# Designing a nanobody against ribosomal protein uS2c

The target is small ribosomal subunit protein uS2c from Oltmannsiellopsis viridis: MKVSIEEMVQVGMHFGHQSRKWNPKMAPFIYTERNGIHIIDLIQTHAYLKQVSQFLTESSAAGKTILFVGTKKQASGLIAKVALQCNSPYVNQRWLGGMLTNWKTIQTSIKKLNEFDYQEKTGGFDLLSKQEAAQARKEKARLQKYLGGMKHMTTIPDVVVIVGQPDELNAVAECRRLGIRSVTILDTDCDPSLADLFVPANDDSVASIQLILTEFLRSILNGQQMFSEKQQRGKKTA

The starting binder is a 113-residue nanobody: QVQLVESGGGLVQPGRSLRLSCAASGYTGIILRMAWYRQAPGKQRELVASIYIFDITSYADSVKGRFTISRDNGKNTVYLQMNSLKPEDTAVYYCNVDGTDYWGQGTQVTVSS

This is the structural model for those sequences.
């Protein structure tokens, strides 16, 4: 892991929420309070980030699917960009109830989105009336908005990365119900008892979120390289 | 192997500007982060500015509003535009890629009357 504490300080990773908004279960990860704001203990942040990085590398090296989730405005664009860079699925617009726990229904909607993509690519909308084409494009846009990041996901994920836990409690609940491992960025207003693996850190600063997601991306890319090499070596010896 | 070549330093009067550049070569993957560091005589090297793969930047408090980090998407080149230079900015400036242990020779910036 190549992230330094100096880097963490420069992006404001240590700045939590106002003291009155804290979750008391975050107490072990708070270093102090200054000017009414809790300061997160970056020595612990660094240690947890190292452990999470290793877990993500090992998961990717085993060929596991990692889903990125984050809909808050500070994270949603980054979530999509990071996920796409490592060919991973994402949800960055809105978590729809049942996205994982009702996966069979979601798969049907993904198939419909892929059918719309094929029709548009091949000119199939031109064979419809103006009204029918407009309705089809409207439904395609709706499906693309909510499911576009999942359109190549064929099974439920093995790991879910969550940014902005208070905004993603439905995703958290679905992971817990299905026994799916999760990785969460925990700011001072988050509940660590709902998390599996986590990094205690500022989740409101775009720069803080990007530093953490960049390290996650590095870890996943390393694991994907290991997985690819293992598959090639197996082909040679088989 | 990674090679880093910094350039653009010089001797300037306070209030003037310089633009540093750094070309990275030999990197065999996606560069996720590029950064500028500086080291003044008798002091430890400090982080000045970072730019990440999606062009989000961060700055040390001492340079915010005066320095701008940027990159050329096609060339693995990072720049540091330094405006309103102060004597306290006098240092050797180094670039870095992905927090690696590879460092170039650096480029000297001297700000004095």
């Amino acid at each position: 892991m190549k992230v330094s504490i100096e880097e963490m300080v420069q992006v404001g990773m240590h700045f939590g929420h106002q003291s009155r908004k804290w979750n008391p279960k975050m107490a072990p990860f708070i270093y102090t309070e200054r000017n009414g704001i809790h300061i997160i203990d970056l020595i612990q942040t660094h240690a947890y980030l190292k452990q999470v990085s290793q877990f993500l590398t090992e998961s990717s090296a085993a060929g596991k699917t990692i889903l990125f989730v984050g809909t808050k405005k500070q994270a949603s664009g980054l979530i999509a960009k990071v996920a796409l860079q490592c060919n991973s699925p994402y949800v960055n617009q809105r978590w729809l109830g049942g996205m994982l726990t009702n996966w069979k229904t979601i798969q049907t909607s993904i198939k419909k989105l892929n059918e719309f993509d094929y029709q548009e690519k091949t000119g199939g909308f031109d064979l419809l009336s103006k009204q029918e084409a407009a309705q089809a494009r409207k439904e395609k846009a709706r499906l693309q908005k909510y499911l576009g990041g999942m359109k190549h996901m064929t099974t439920i994920p093995d790991v879910v990365v969550i940014v902005g836990q208070p905004d993603e409690l439905n995703a958290v609940a679905e992971c817990r119900r299905l026994g799916i491992r999760s990785v969460t960025i925990l700011d001072t207003d988050c509940d660590p008892s709902l998390a599996d693996l986590f990094v205690p850190a500022n989740d409101d600063s775009v720069a803080s979120i990007q530093l953490i997601l960049t390290e996650f991306l590095r870890s996943i890319l390393n694991g994907q390289q290991m997985f690819s090499e293992k598959q090639q070596r197996g082909k040679k010896t088989a | 192997q990674v090679q880093l070549v910094e350039s653009g330093g010089g001797l300037v009067q306070p209030g003037r500007s310089l633009r540093l550049s750094c070309a990275a070569s030999g990197y065999t993957g996606i560069i996720l982060r590029m950064a500028w560091y500086r080291q003044a005589p008798g002091k430890q090297r400090e982080l000045v500015a970072s730019i990440y793969i999606f062009d989000i930047t961060s700055y040390a408090d001492s340079v915010k509003g005066r320095f701008t980090i940027s990159r050329d998407n096609g060339k693995n080149t990072v720049y540091l535009q330094m405006n309103s230079l102060k004597p306290e900015d006098t240092a050797v400036y180094y670039c870095n890629v992905d927090g690696t242990d590879y460092w170039g020779q650096g480029t000297q910036v001297t700000v004095s009357s």

The site is mostly helical. The binder's CDR2 lies across the target's Leu78, Val82, Ala207 and Leu211, beside the polar Glu7, Gln10 and Gln210. CDR1 reaches the target's Leu217 and Arg218, and CDR3 sits near its N-terminal loop.

All structures and binding effects here are computed by a model, not measured. Numbering is sequential along each chain, not by an antibody scheme, and every mutation is in the binder.

## CDR3 and the target's N-terminus

The first step is G99K, at a CDR3 glycine that only grazes the target's Lys2. It seems that this mutation is unfavorable to predicted binding. Lys99 packs against Lys2, hydrogen-bonds to its backbone and forms a salt bridge with the target's Glu7. However, the pose shifts, and the binder's Leu47 lets go of the target's Glu6. The contacts alone do not explain the decline.

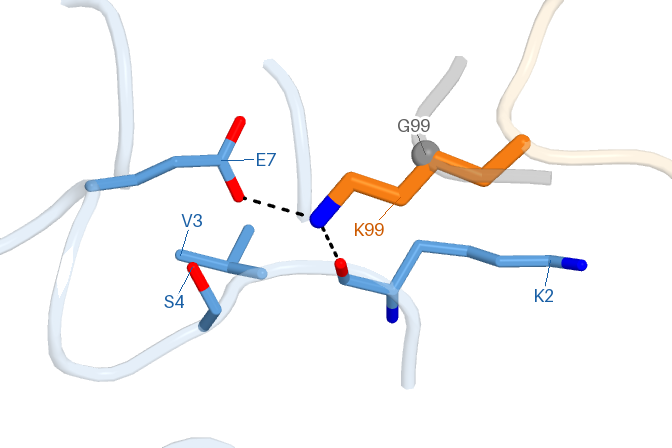
G99K beside the target's Lys2 and Glu7, with the old side chain gray, the new one orange and target residues blue. Only one of the repeated predictions is pictured each time, with dashes for its possible hydrogen bonds; the text goes by what most predictions agree on, which may be fewer bonds.

G99P replaces the same glycine in the starting design. When it is introduced, the modelled complex is weaker. Pro99 rests against the target's Arg218, and its ring may restrict the loop unhelpfully.

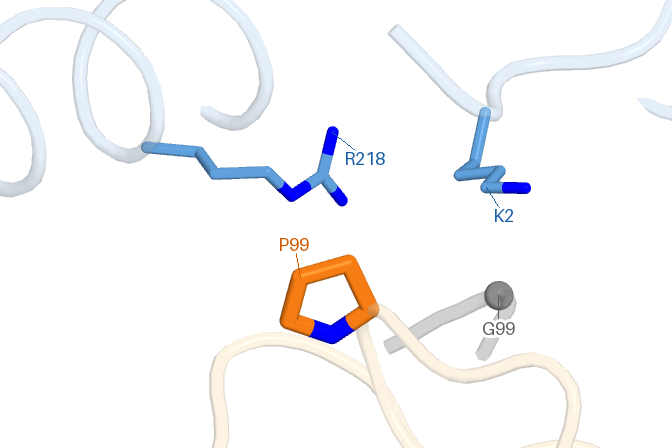
G99P with the target's Lys2 and Arg218, the old binder laid onto the new pose.

Next comes D55G+S58I+G99K. In CDR2, Asp55 has no steady contact and Ser58 hydrogen-bonds to the target's Gln10, while Gly99 again grazes Lys2. The predicted verdict is an improved binder, and it becomes the best design so far. Gly55 brushes the target's Gln210, Ile58 packs against Glu7 and Gln10, and Lys99 repeats its earlier contacts. Since G99K alone fares worse, the CDR2 pair probably matters, though this step cannot separate the two.

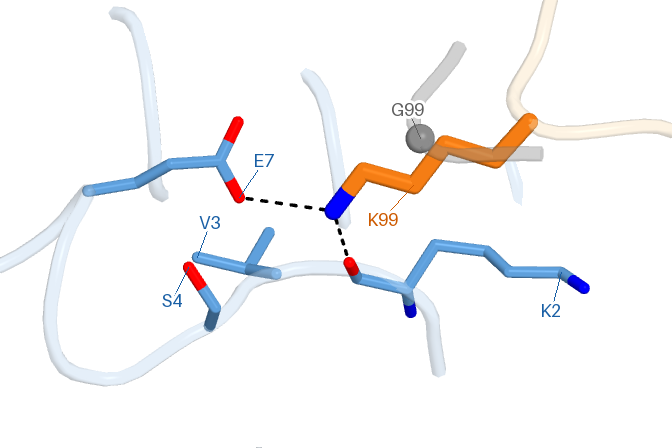
G99K, within the triple mutant, near the target's Lys2, Val3, Ser4 and Glu7.

## CDR1 and CDR2 along the helices

T57A alters a CDR2 threonine with no lasting target contact. When it enters the best design so far, predicted binding holds steady, and Thr57 is kept. Ala57 makes no lasting contact either, which suggests the position contributes little.

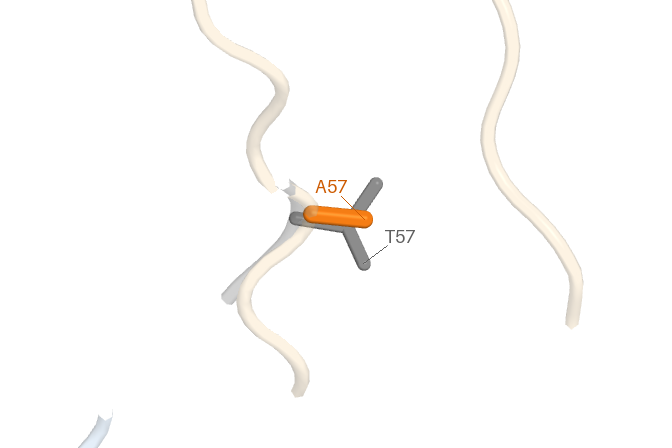
T57A, with no target residue close enough to draw.

In L32D+G55H+Y59L, CDR1's Leu32 starts against the target's Leu217 and Arg218, while Gly55 and Tyr59 skim Gln210 and Gln10, respectively. This variant may well bind far less tightly than the best design so far, by the model's estimate. No reliable pose emerges. A charge beside Leu217 could be costly, but any of the mutations may be responsible.

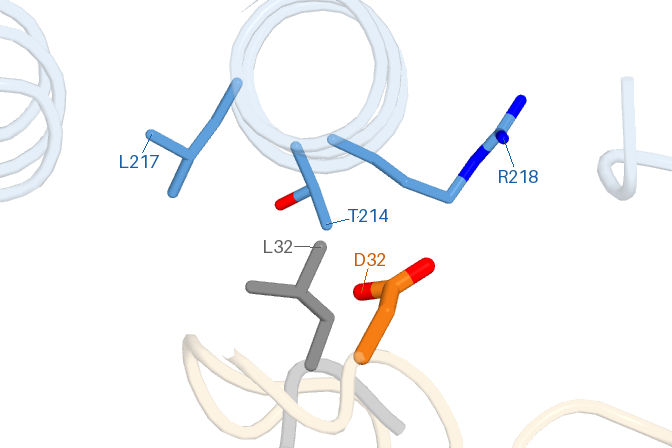
L32D beside the target's Thr214, Leu217 and Arg218.

L32W changes only the leucine resting on the target's Leu217 and Arg218. The call is that predicted binding is sharply down. The model cannot place the binder with confidence. Tryptophan is also hydrophobic, so its size or shape is the likely problem.

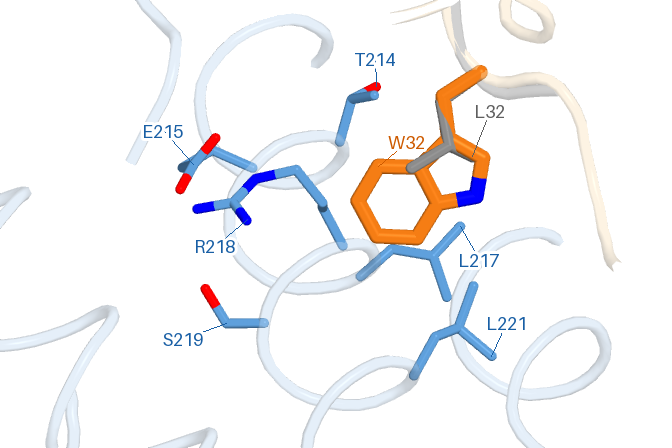
L32W near the target's Thr214, Leu217, Arg218 and Leu221, the variant laid onto the earlier design's pose.

## Position 99 and the tip of CDR2

K99H replaces the lysine that engages the target's Lys2 and Glu7. The mutation seems inconsequential for predicted binding, so Lys99 stays. His99 keeps the packing on Lys2 without the hydrogen bond or salt bridge, suggesting that those polar contacts are dispensable in this design.

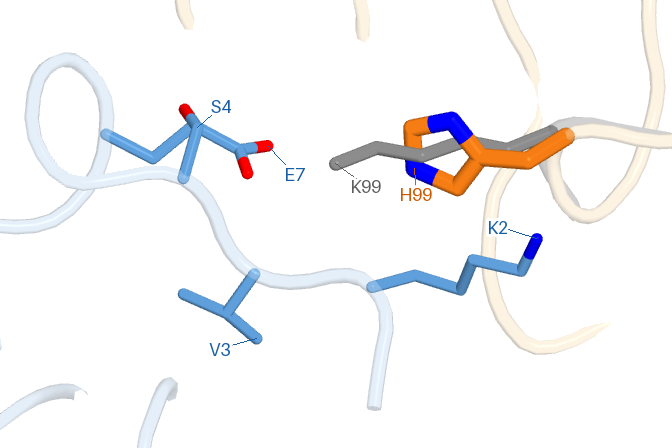
K99H near the target's Lys2 and Glu7.

Y52W+I53L+G55K reworks CDR2. Tyr52 hydrogen-bonds to the target's Glu7 and packs against Leu211, while Ile53 and Gly55 lightly touch Thr214 and Gln210, respectively. The modelled complex is much weaker, with no trustworthy pose. Added bulk and loss of the tyrosine hydroxyl are plausible causes, but neither is isolated.

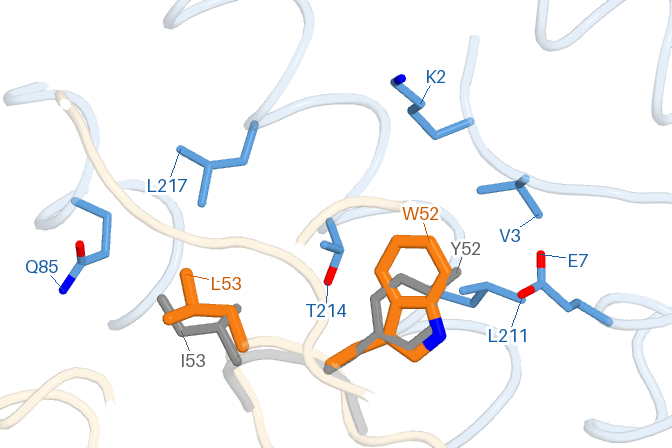
Y52W and I53L near the target's Glu7, Gln85, Leu211 and Thr214.

F54I replaces a ring lying among the target's Leu78, Lys81, Val82, Gln85 and Leu217. The predicted verdict is a severely impaired binder. Its placement becomes uncertain. A smaller, branched side chain probably cannot cover this broad, largely nonpolar patch as phenylalanine does.

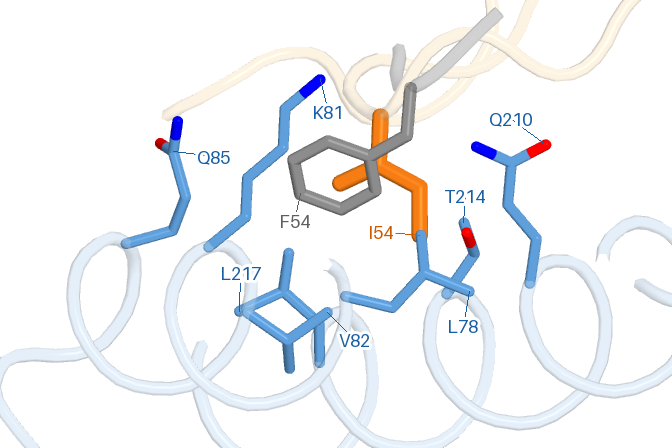
F54I among the target's Leu78, Lys81, Val82, Gln85 and Leu217.

## Around the target's Glu7 and Gln10

R33L removes a CDR1 arginine that forms a salt bridge with the target's Glu7. Predicted binding improves, and the mutation is carried forward. Leu33 has no steady target contact, but the binder's Tyr52 now packs against Glu7 and Thr214. With Lys99 already paired to Glu7, the arginine may have been redundant and in the tyrosine's way.

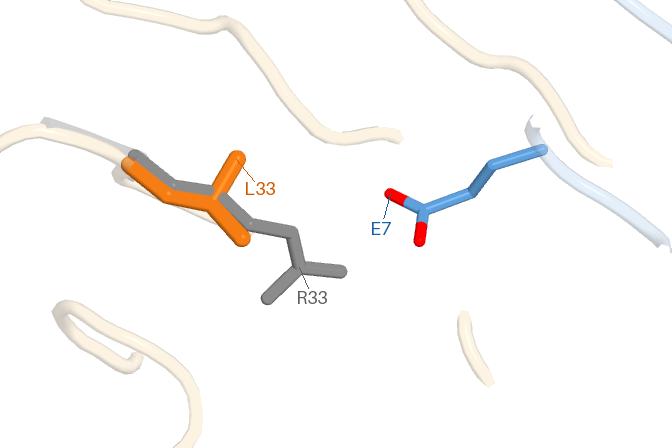
R33L near the target's Glu7.

I58S restores the original serine where isoleucine packs against the target's Glu7 and Gln10. Taken alone, it is expected to bind less tightly than the best design so far. Ser58 regains its hydrogen bond to Gln10, but the packing disappears, as does a backbone hydrogen bond from the binder's Tyr59 to Gln10. Covering the carbon portions of these polar side chains appears more valuable than the serine's bond.

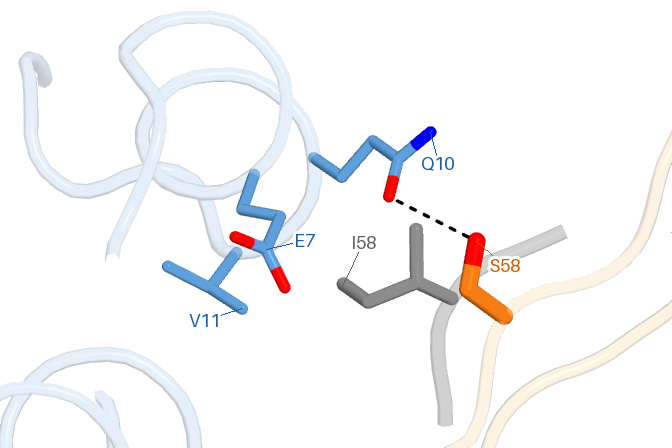
I58S beside the target's Glu7, Gln10 and Val11.

## Across the helical face and its rim

L32Q+F54Y+I58L changes Leu32 on the target's Leu217 and Arg218, Phe54 on the patch around Leu78 and Val82, and Ile58 on Glu7 and Gln10. Here the call is a steep fall in predicted binding. No dependable pose is found. Polar groups may suit the first two sites poorly, though the effects cannot be separated.

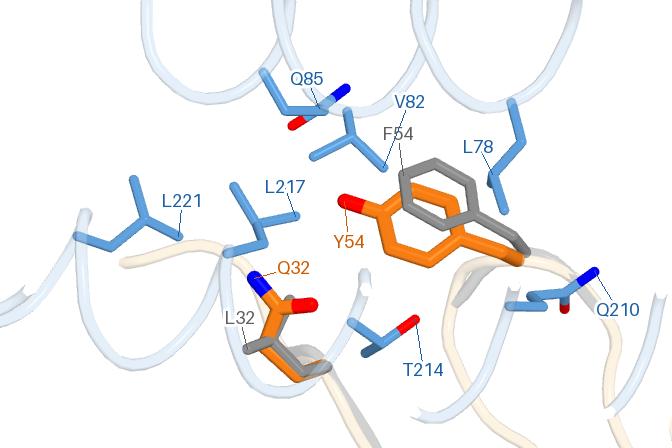
F54Y and L32Q near the target's Leu78, Val82 and Leu217, the variant laid onto the earlier design's pose.

In G29R+I30K+I58T, CDR1's Gly29 has no stable contact, Ile30 lies against the target's Gln85, and Ile58 covers Glu7 and Gln10. The combination seems unfavorable to predicted binding. Arg29 hydrogen-bonds to the target's Asn222 and Gln225, Lys30 to Gln85, and Thr58 to Gln10. These bonds may not repay the lost packing at position 58, a reading consistent with I58S but not isolated here.

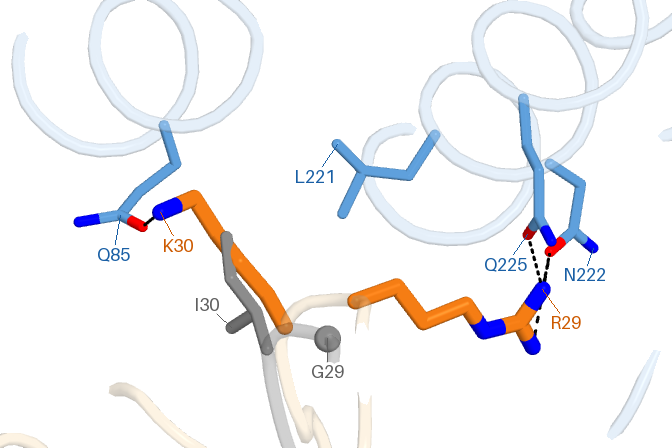
I30K and G29R near the target's Gln85, Leu221, Asn222 and Gln225.

## Near the target's Lys2 and Gln210

K99N shortens the side chain that reaches the target's Lys2 and Glu7. When it is introduced, the computed complex is weaker. Asn99 hardly meets Lys2, and the binder's Asp98 loses its backbone hydrogen bond there. Histidine kept the packing and was tolerated, so contact with Lys2 may matter more than charge. However, that test still had Arg33 to pair with Glu7.

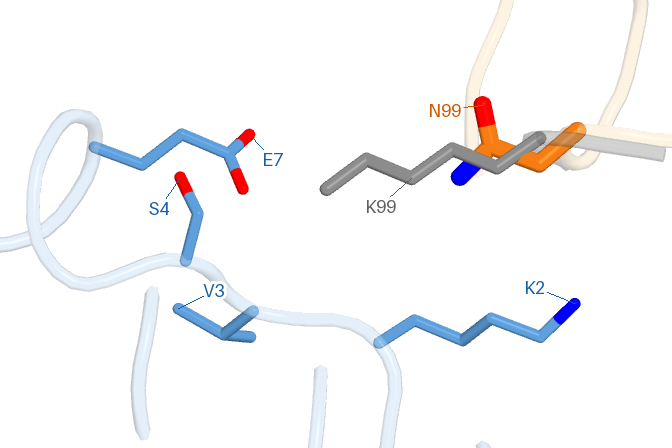
K99N near the target's Lys2, Ser4 and Glu7.

I56F enlarges a CDR2 residue that packs against the target's Ala207 and Gln210 and forms a backbone hydrogen bond with Gln210. The verdict from the model is an impaired binder. Phe56 also reaches the target's Val11, but both it and the binder's Gly55 lack the backbone bonds to Gln210 seen before. The rigid ring may push the loop out of position.

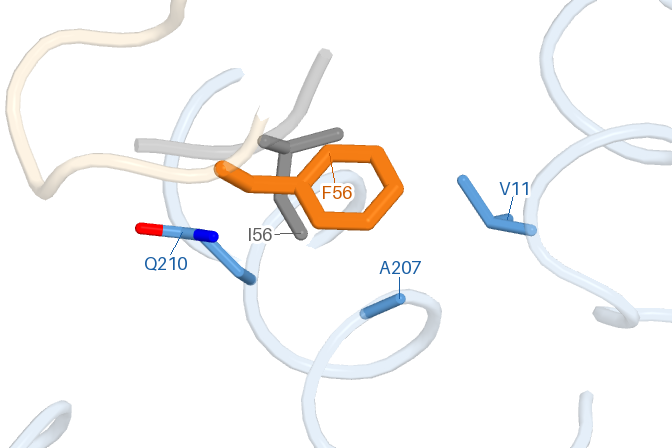
I56F among the target's Val11, Ala207 and Gln210.

In I30K+D98N+K99Y, Ile30 begins against the target's Gln85, Asp98 has a backbone hydrogen bond with Lys2, and Lys99 engages Lys2 and Glu7. Predicted binding declines sharply. Lys30 adds contact with the target's Leu221, Asn98 only grazes Arg218, and Tyr99 packs against Lys2, Val3 and Glu7, hydrogen-bonding to Lys2 and Glu7. The salt bridge is gone, but the contacts do not account for so large a drop.

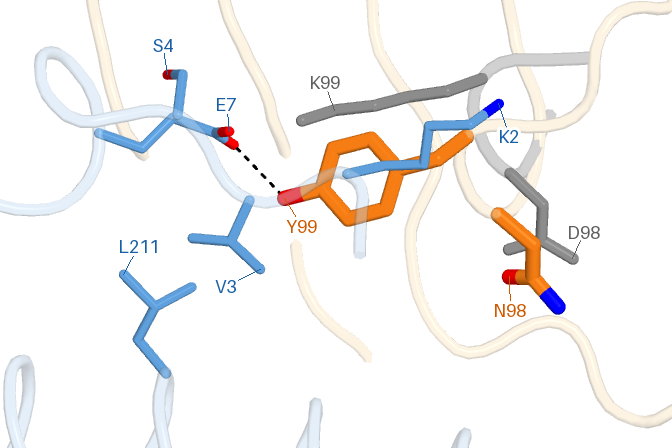
K99Y and D98N near the target's Lys2, Val3 and Glu7.

I56L moves the branch point of the side chain lying on the target's Ala207 and Gln210. Taken alone, this variant is predicted to bind more tightly than the best design so far, and it is kept. Leu56 extends its packing to the target's Val11 and Leu211 while retaining the backbone hydrogen bond to Gln210. Leucine probably fills this hydrophobic space without the disturbance that phenylalanine brings.

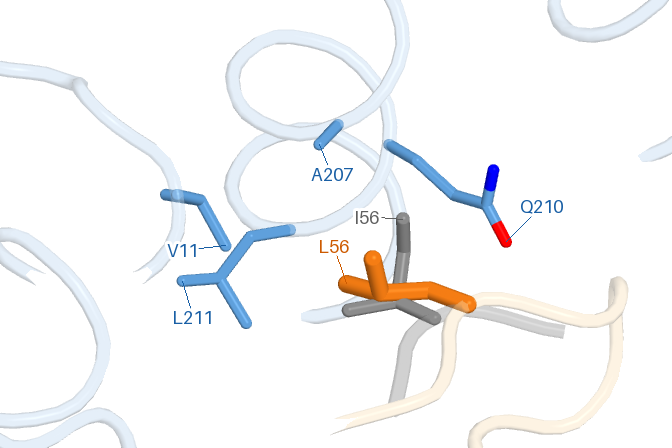
I56L among the target's Val11, Ala207, Gln210 and Leu211.

## What this target wants

The best design overall carries R33L+D55G+I56L+S58I+G99K and is predicted to bind far better than the start, with a confident interface: QVQLVESGGGLVQPGRSLRLSCAASGYTGIILLMAWYRQAPGKQRELVASIYIFGLTIYADSVKGRFTISRDNGKNTVYLQMNSLKPEDTAVYYCNVDKTDYWGQGTQVTVSS

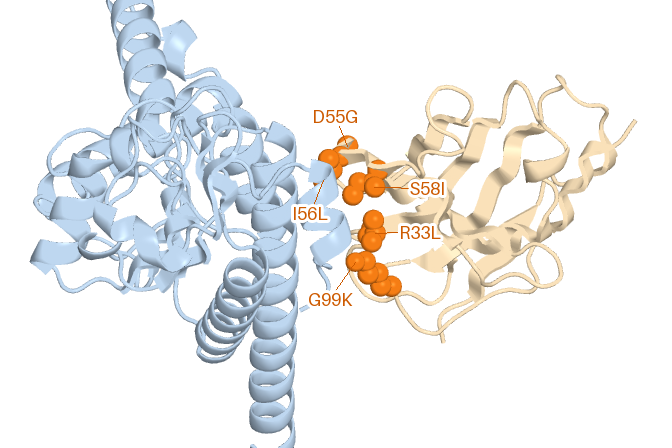
The final complex, with the target pale blue, the binder pale orange and side chains that differ from the start as orange spheres.

The predictions favor closely fitted hydrophobic side chains, chiefly on CDR2. The binder's Phe54 covers the target's Leu78, Lys81, Val82 and Leu217. Leu56 fits among Val11, Ala207 and Leu211, and Ile58 lies over Glu7 and Gln10. From CDR1, Leu32 rests on Leu217 and Arg218.

Polar contacts frame this core. The binder's Tyr52 hydrogen-bonds to the target's Glu7, and the backbones of Gly55 and Leu56 bond to Gln210, although positions 52 and 55 are never changed alone. With this CDR2, the model favors a residue at 99 that packs against the target's Lys2, such as lysine, and prefers leucine to arginine at 33.

The predictions argue against oversized rings at 32 and 56, a smaller side chain in place of Phe54, proline or asparagine at 99, and trading the packing at 58 for a hydrogen bond.